User: The target is a bacterial RNA-binding S4 domain-containing protein: MEIKIKGDYITLSQILKLSGAASTGGEAKFMILDGRVRVNGRIVNQRNMKIFSGDIVEVDDGVRIKAL

The starting binder is a 126-residue nanobody: EVQLVESGGGLVQPGGSLRLSCAASGRTDNIVVMAWYRQAPGKGRELVAGIVSGGRLYYADSVKGRFTISRDNAKNTLYLQMNSLRPEDTAVYYCVATPLVYDPRAPAGRTLVRYWGQGTLVTVSS

The predicted pose of the binder on its target:
């Protein structure tokens, strides 16, 4: 899926919530620390990581999010 | 390297209880998350409950109020107390541990890696 960001960036936690991959901030945080989230192909552990236009966020084998 | 061994699965009637255990061994320092996942026949794996280092707990909505996750840090053992079991809880239950491990290609030199146990079968049937 593709998500248009409205500023310079969106945080990883926010884009996971906005996409519906996580229902709450707590779920997003757990999902990240559980090692389920990749940004540009790499596993990340920072919920406040900045996501810019062109970045790819992936959750396990399921959701793939392109920031626009 | 983390090794995980689950136990405690079995056959139980609806409304019954089971307690699952997961013994962790190997390089268990720096584990950030321990969790229980389950996989019902013909379905994907789903998160059931988890503990973040520092004590924060997570439960899937489908098990809240019925399941309790806990950890004995001295024994490196994760538990899942399952009460009020339903046929829908029938699945193979997996223990998962997620440490930060050294990776020179990762930012800050570390990445998260998920280790899985072999699974223990829980069957809820009358």
């Amino acid at each position: 899926m593709e998500i248009k960001i409205k500023g310079d960036y969106i945080t990883l936690s926010q884009i996971l919530k906005l996409s519906g991959a996580a229902s709450t901030g707590g779920e997003a945080k757990f999902m990240i620390l559980d090692g389920r989230v990749r940004v540009n192909g790499r596993i990340v552990n920072q919920r406040n990581m900045k996501i810019f236009s062109g970045d790819i966020v992936e959750v396990d084998d399921g959701v793939r999010i392109k920031a626009l | 390297e983390v090794q995980l061994v689950e136990s405690g699965g079995g056959l139980v009637q609806p409304g019954g209880s089971l307690r699952l255990s997961c013994a962790a061994s190997g390089r268990t320092d720096n584990i950030v998350v321990m969790a229980w996942y389950r996989q019902a026949p013909g379905k994907g794996r789903e998160l059931v409950a988890g503990i973040v280092s520092g004590g924060r707990l997570y439960y899937a909505d489908s098990v809240k109020g019925r399941f309790t996750i806990s950890r004995d840090n001295a024994k490196n053992t994760l538990y899942l107390q399952m009460n009020s079991l339903r046929p829908e809880d029938t699945a193979v239950y997996y223990c998962v541990a997620t440490p930060l491990v050294y990776d020179p290609r990762a930012p800050a030199g570390r990445t998260l890696v998920r280790y899985w146990g072999q699974g223990t079968l829980v069957t809820v049937s009358s």

Where do they meet?

Advisor: The nanobody covers a helical stretch of the target bearing Glu27, Lys29, Phe30, Leu33 and Asp34, plus loop residues including Gly35, Arg42, Ile43, Asn45 and Asp60. Numbering runs sequentially along each chain, without an antibody scheme. Every structure and binding outcome here is computed, not measured.

User: The start is the current lead for round one. Its CDR3 residue Thr111 only grazes target Ile43. How does Thr111Glu stack up against it?

Advisor: Behind it in predicted binding. The variant has no reliable pose, and so faint an original contact does not explain the loss.

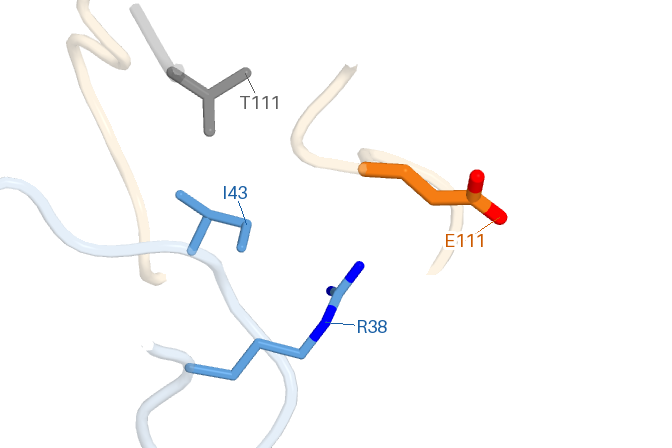
Thr111Glu overlaid on the earlier pose, with the old side chain gray, the new one orange, and target Arg38 and Ile43 blue. Throughout, dashed lines are the polar contacts of just the one model drawn; the text goes by what most predictions agree on, which may be fewer bonds.

User: Thr98 in CDR3 rests against target Asp34, hydrogen bonding to its side chain and backbone. What does Thr98His do to the strength of the complex?

Advisor: It is predicted to weaken it greatly. No dependable pose emerges, but the ring is probably too bulky to reproduce threonine's close hydrogen bonds.

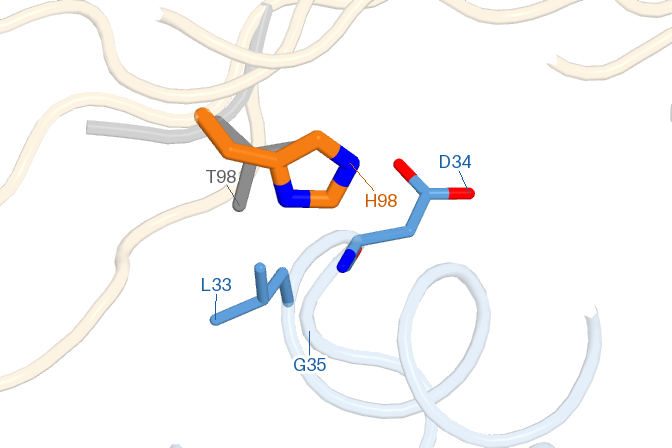
Thr98His overlaid near target Leu33, Asp34 and Gly35.

User: Tyr58 in CDR2 hydrogen bonds to target Glu27 and lies against both it and Phe30. Does Tyr58Gln bind less well than the current lead?

Advisor: No, it is predicted to bind better, and it becomes the current lead. Gln58 still touches both target residues, though the hydrogen bond is gone. A slimmer, flexible side chain may fit this part of the helix more comfortably.

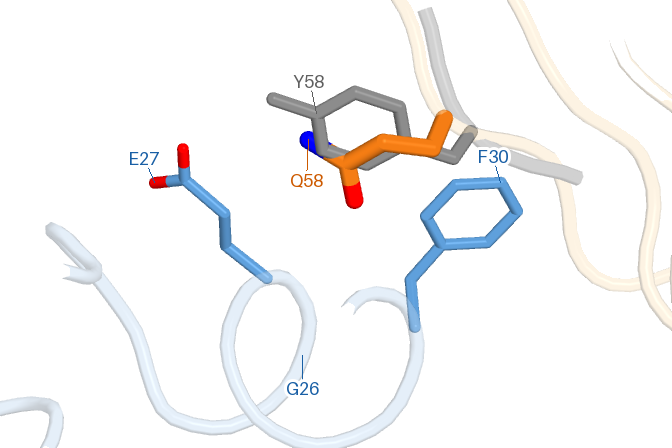
Tyr58Gln beside target Gly26, Glu27 and Phe30.

User: Back at binder Thr111, which brushes target Ile43, should Thr111Met be considered a downgrade?

Advisor: Yes, a predicted downgrade. Met111 finds no lasting contact, and binder Arg105 loses its backbone hydrogen bond to target Arg42. Binder Arg114 also no longer sits near the like charge of target Arg36. Since glutamate fares worse too, threonine may help shape CDR3.

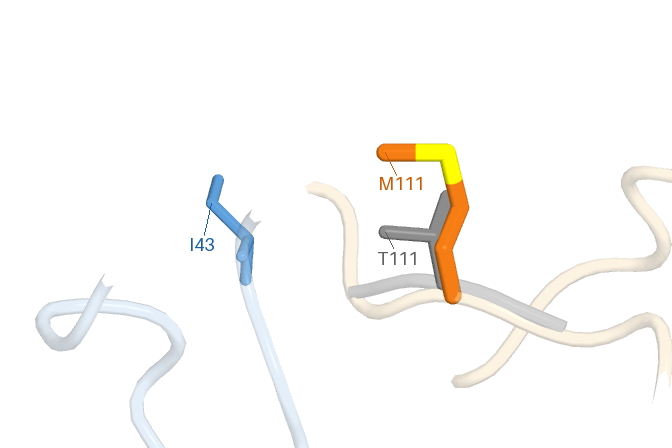
Thr111Met with target Ile43.

User: Arg114 in CDR3 forms salt bridges with target Asp34 and Asp60, hydrogen bonds to the Asp34 backbone, touches Gly35 and lies near Arg36. Is the effect of Arg114Gln on affinity positive, negative or null?

Advisor: Strongly negative, as modelled, with no trustworthy pose. Neutral glutamine cannot form the salt bridges, which likely matter more than any repulsion from target Arg36.

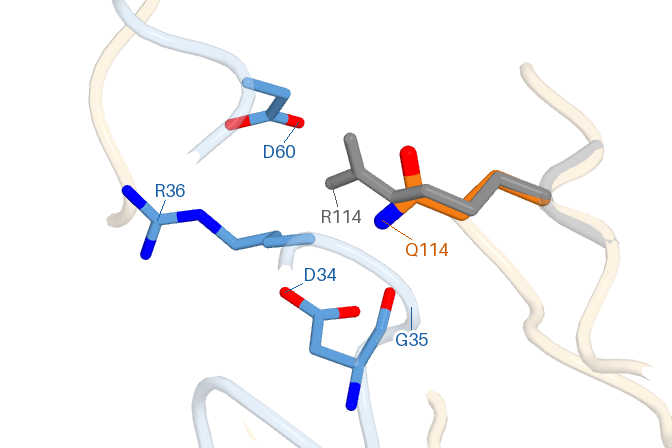
Arg114Gln overlaid near target Asp34, Gly35, Arg36 and Asp60.

User: Ala35 in CDR1 just reaches target Phe30. Is Ala35Trp an upgrade or a downgrade?

Advisor: A large downgrade in predicted binding. Its placement is uncertain, but tryptophan probably finds too little room and crowds the neighbouring contacts.

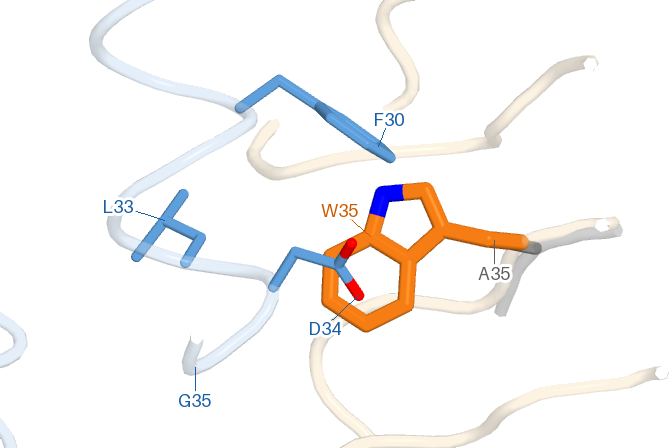
Ala35Trp overlaid near target Phe30, Leu33, Asp34 and Gly35.

User: This round, Arg114Ala trims the binder side chain that pairs with target Asp34 and Asp60. How does it compare with the current lead?

Advisor: Far behind in the predictions, and without a settled pose. A methyl group offers neither charge nor reach, so both aspartates presumably lose their partner.

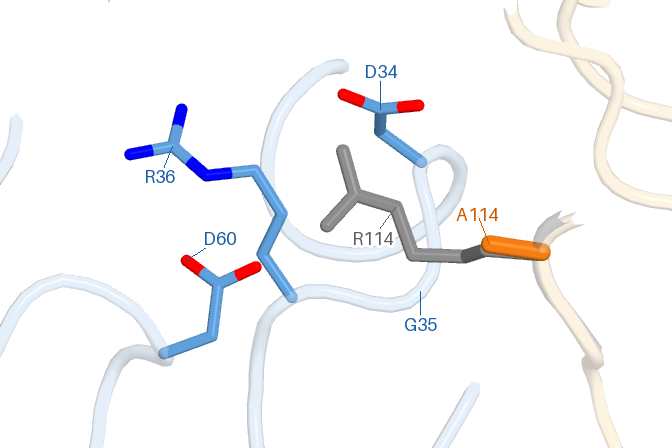
Arg114Ala overlaid beside target Asp34, Gly35, Arg36 and Asp60.

User: Thr98Lys puts a positive charge where the binder's threonine hydrogen bonds to target Asp34. What does that do to the complex?

Advisor: It sharply weakens computed binding, leaving no reliable pose. As with histidine, size seems to be the trouble: an opposite charge is of little use if the side chain cannot fit.

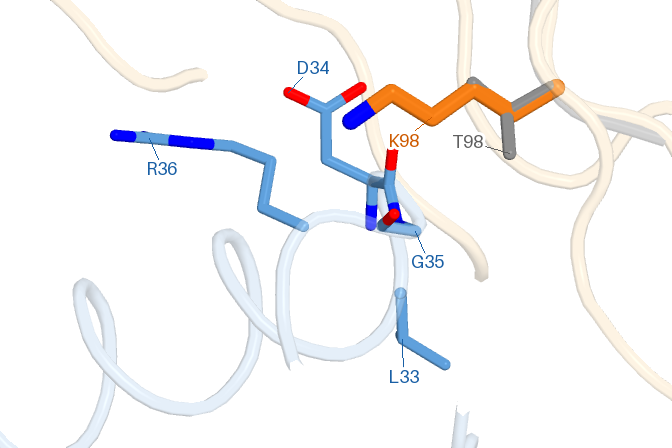
Thr98Lys overlaid near target Leu33, Asp34, Gly35 and Arg36.

User: Val33 in CDR1 nestles against target Phe30, Leu33 and Asp34. Does Val33Met bind less well than the current lead?

Advisor: Yes, it is expected to bind far less well. Its contacts cannot be assigned with confidence. Methionine is also nonpolar, which suggests that valine's compact shape matters.

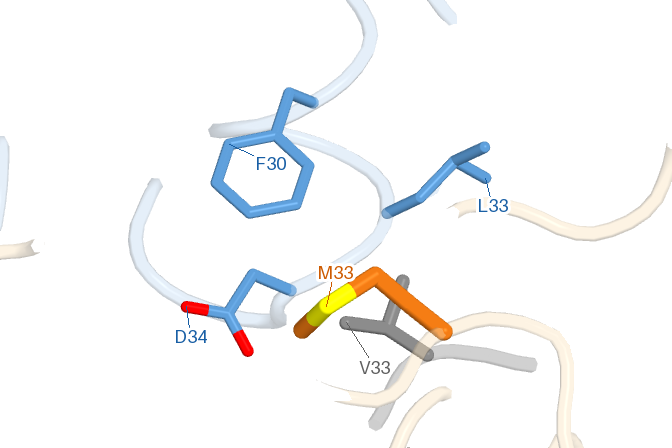
Val33Met with target Phe30, Leu33 and Asp34.

User: Gly54 in CDR2 has no consistent contact with the target. Should Gly54Asp count as a downgrade?

Advisor: No, it is a predicted upgrade, and it joins Gln58 in the current lead. Asp54 forms a salt bridge with target Lys29, the likely source of the gain. Binder Arg56 now also leans on that lysine, and binder Arg114 on target Asp34.

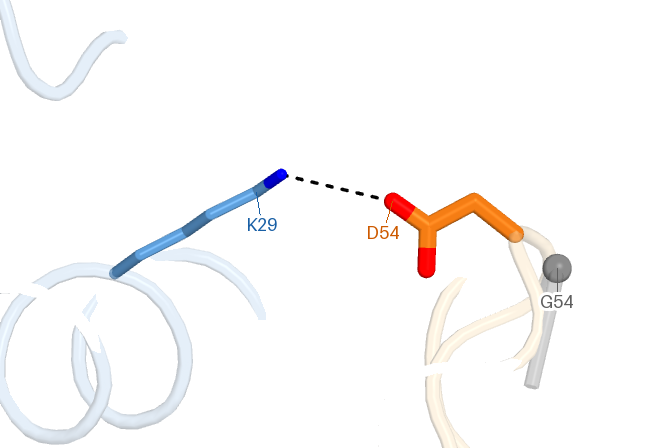
Gly54Asp beside target Lys29.

User: Val33Glu replaces the binder valine lying against target Phe30, Leu33 and Asp34. Is its effect on affinity positive, negative or null?

Advisor: The computed effect is strongly negative, and no convincing pose appears. Like methionine, glutamate is probably too long, and it would also bring a negative charge close to target Asp34.

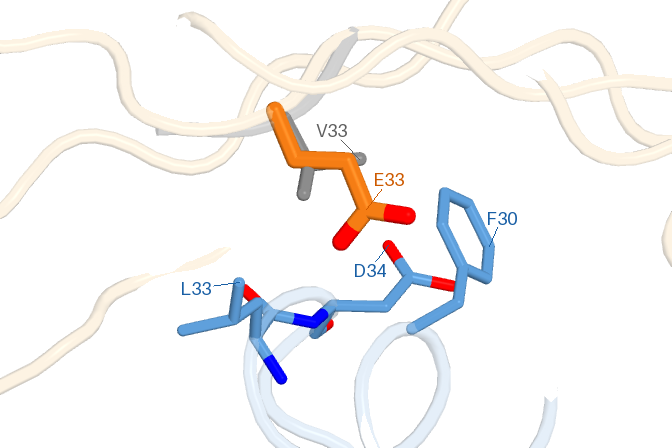
Val33Glu overlaid near target Phe30, Leu33 and Asp34.

User: Arg56 in CDR2 touches target Lys29, and both are positively charged. Is Arg56Ser an upgrade or a downgrade?

Advisor: An upgrade in modelled binding, carried forward with Asp54 and Gln58. Ser56 hydrogen bonds to target Lys29, so the edit plausibly trades repulsion for a favorable polar contact.

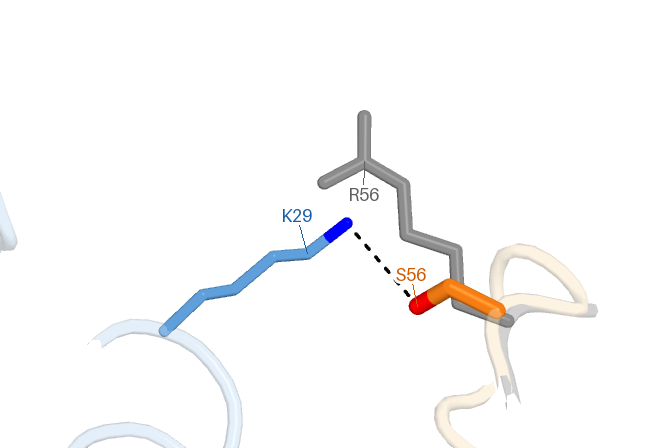
Arg56Ser beside target Lys29.

User: Binder Arg114 still bridges target Asp34 and Asp60 and rests on Asp34 and Gly35. How does Arg114Asn stack up against the current lead?

Advisor: Far behind it in predicted binding. Asn114 keeps only the hydrogen bond to the target's Asp34 backbone. Together with glutamine and alanine, this suggests that the position needs arginine's charge and length.

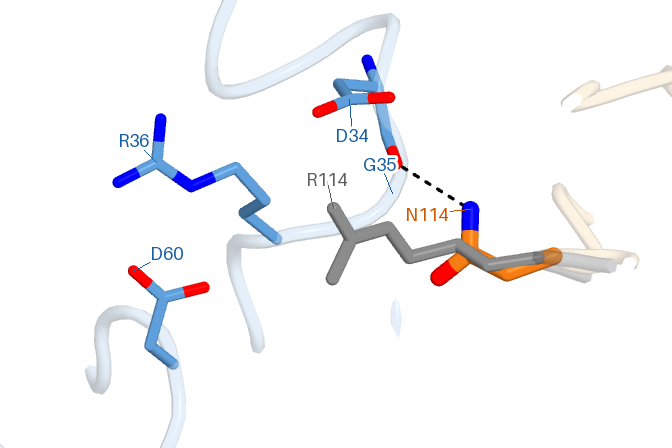
Arg114Asn with target Asp34, Gly35, Arg36 and Asp60.

User: Ala108 in CDR3 makes no lasting target contact. What does Ala108Asn do to the strength of the complex?

Advisor: Nothing notable is predicted, so alanine stays. Asn108 gains a hydrogen bond to target Asn45, but that may merely replace bonds both groups would make with water.

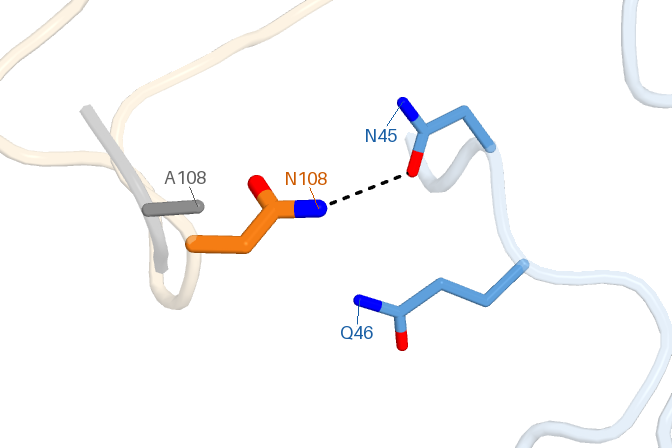
Ala108Asn near target Asn45 and Gln46.

User: Ala106 in CDR3 lightly touches target Arg42. Does Ala106Ser bind less well?

Advisor: No, about as well in the model, and the current lead is unchanged. Ser106 has no persistent target contact, so this position probably contributes little with either small residue.

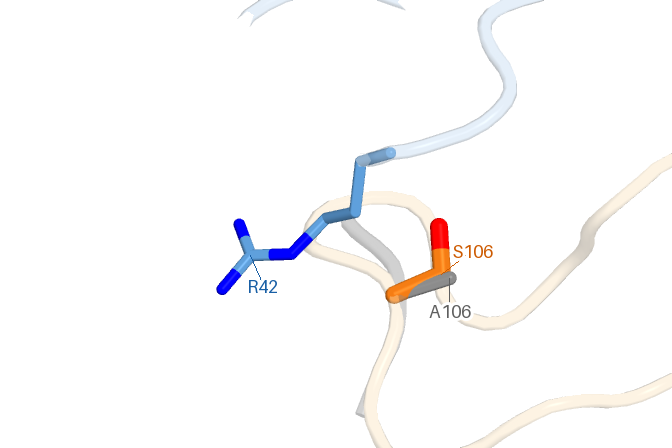
Ala106Ser near target Arg42.

User: Val32 in CDR1 sits against target Leu33. Should Val32Met be considered a downgrade?

Advisor: No, it is predicted to be essentially a lateral move, and it is not kept. Met32 touches the same leucine, so there appears to be room for extra length but no reward for it.

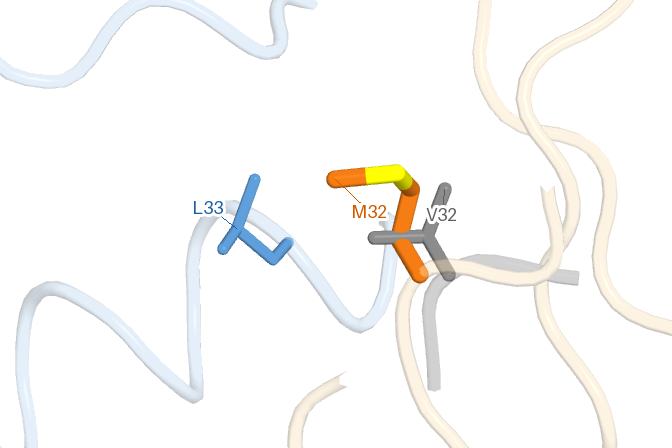
Val32Met beside target Leu33.

User: Leu112 in CDR3 lies among target Leu33, Gly35, Ile43 and Asn45. Is the effect of Leu112Phe on affinity positive, negative or null?

Advisor: Strongly negative, by prediction. Phe112 retains only target Gly35 and Ile43. Binder Arg105 loses its backbone hydrogen bond to target Arg42, and binder Arg114 its packing against target Asp34, although binder Val52 gains contact with target Leu33. The rigid ring probably fits leucine's niche poorly and shifts CDR3.

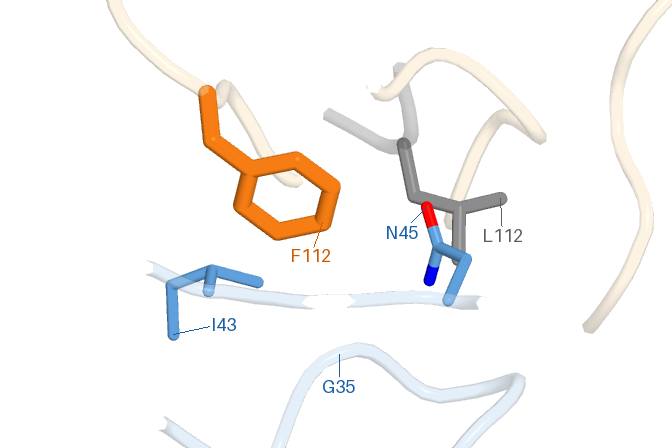
Leu112Phe with target Gly35, Ile43 and Asn45, the old binder overlaid on the new pose.

User: Which design ranks best overall?

Advisor: The one carrying Gly54Asp, Arg56Ser and Tyr58Gln: EVQLVESGGGLVQPGGSLRLSCAASGRTDNIVVMAWYRQAPGKGRELVAGIVSDGSLQYADSVKGRFTISRDNAKNTLYLQMNSLRPEDTAVYYCVATPLVYDPRAPAGRTLVRYWGQGTLVTVSS

It is predicted to bind far better than the start, with moderate confidence in its modelled interface.

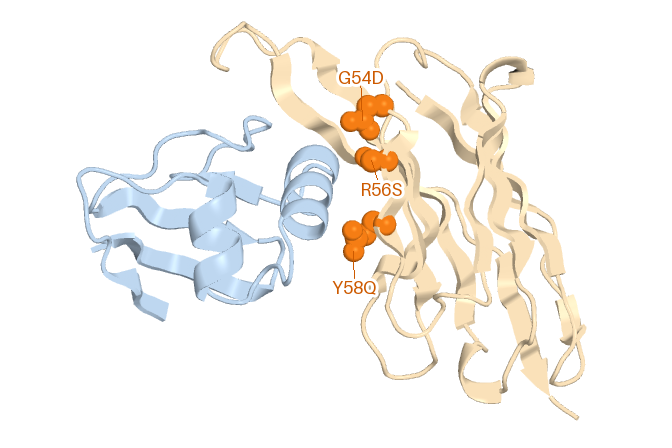
The final complex, with the target pale blue, the binder pale orange, and Gly54Asp, Arg56Ser and Tyr58Gln as orange spheres.

User: What does this target want from a binder?

Advisor: The predictions favor a close polar fit around target Asp34: hydrogen bonds from binder Tyr37 and the small Thr98, and the long, positive Arg114, which also reaches target Asp60. They favor aliphatic side chains of matching shape nearby, with binder Val33 against target Phe30 and Leu33, and binder Leu112 against target Leu33 and Ile43. Binder Leu47 and Val52 also cover target Phe30, though they, like Tyr37, are untested.

In CDR2, they favor an acidic residue at 54 and a small hydrogen-bonding one at 56, both facing target Lys29, and glutamine over tyrosine at 58. Binder positions 32, 106 and 108 tolerate the edits tried without benefiting.

The predictions argue against larger side chains at binder positions 33, 35, 98 and 112, against replacing Thr111 or neutralizing Arg114, and against a positive charge beside target Lys29.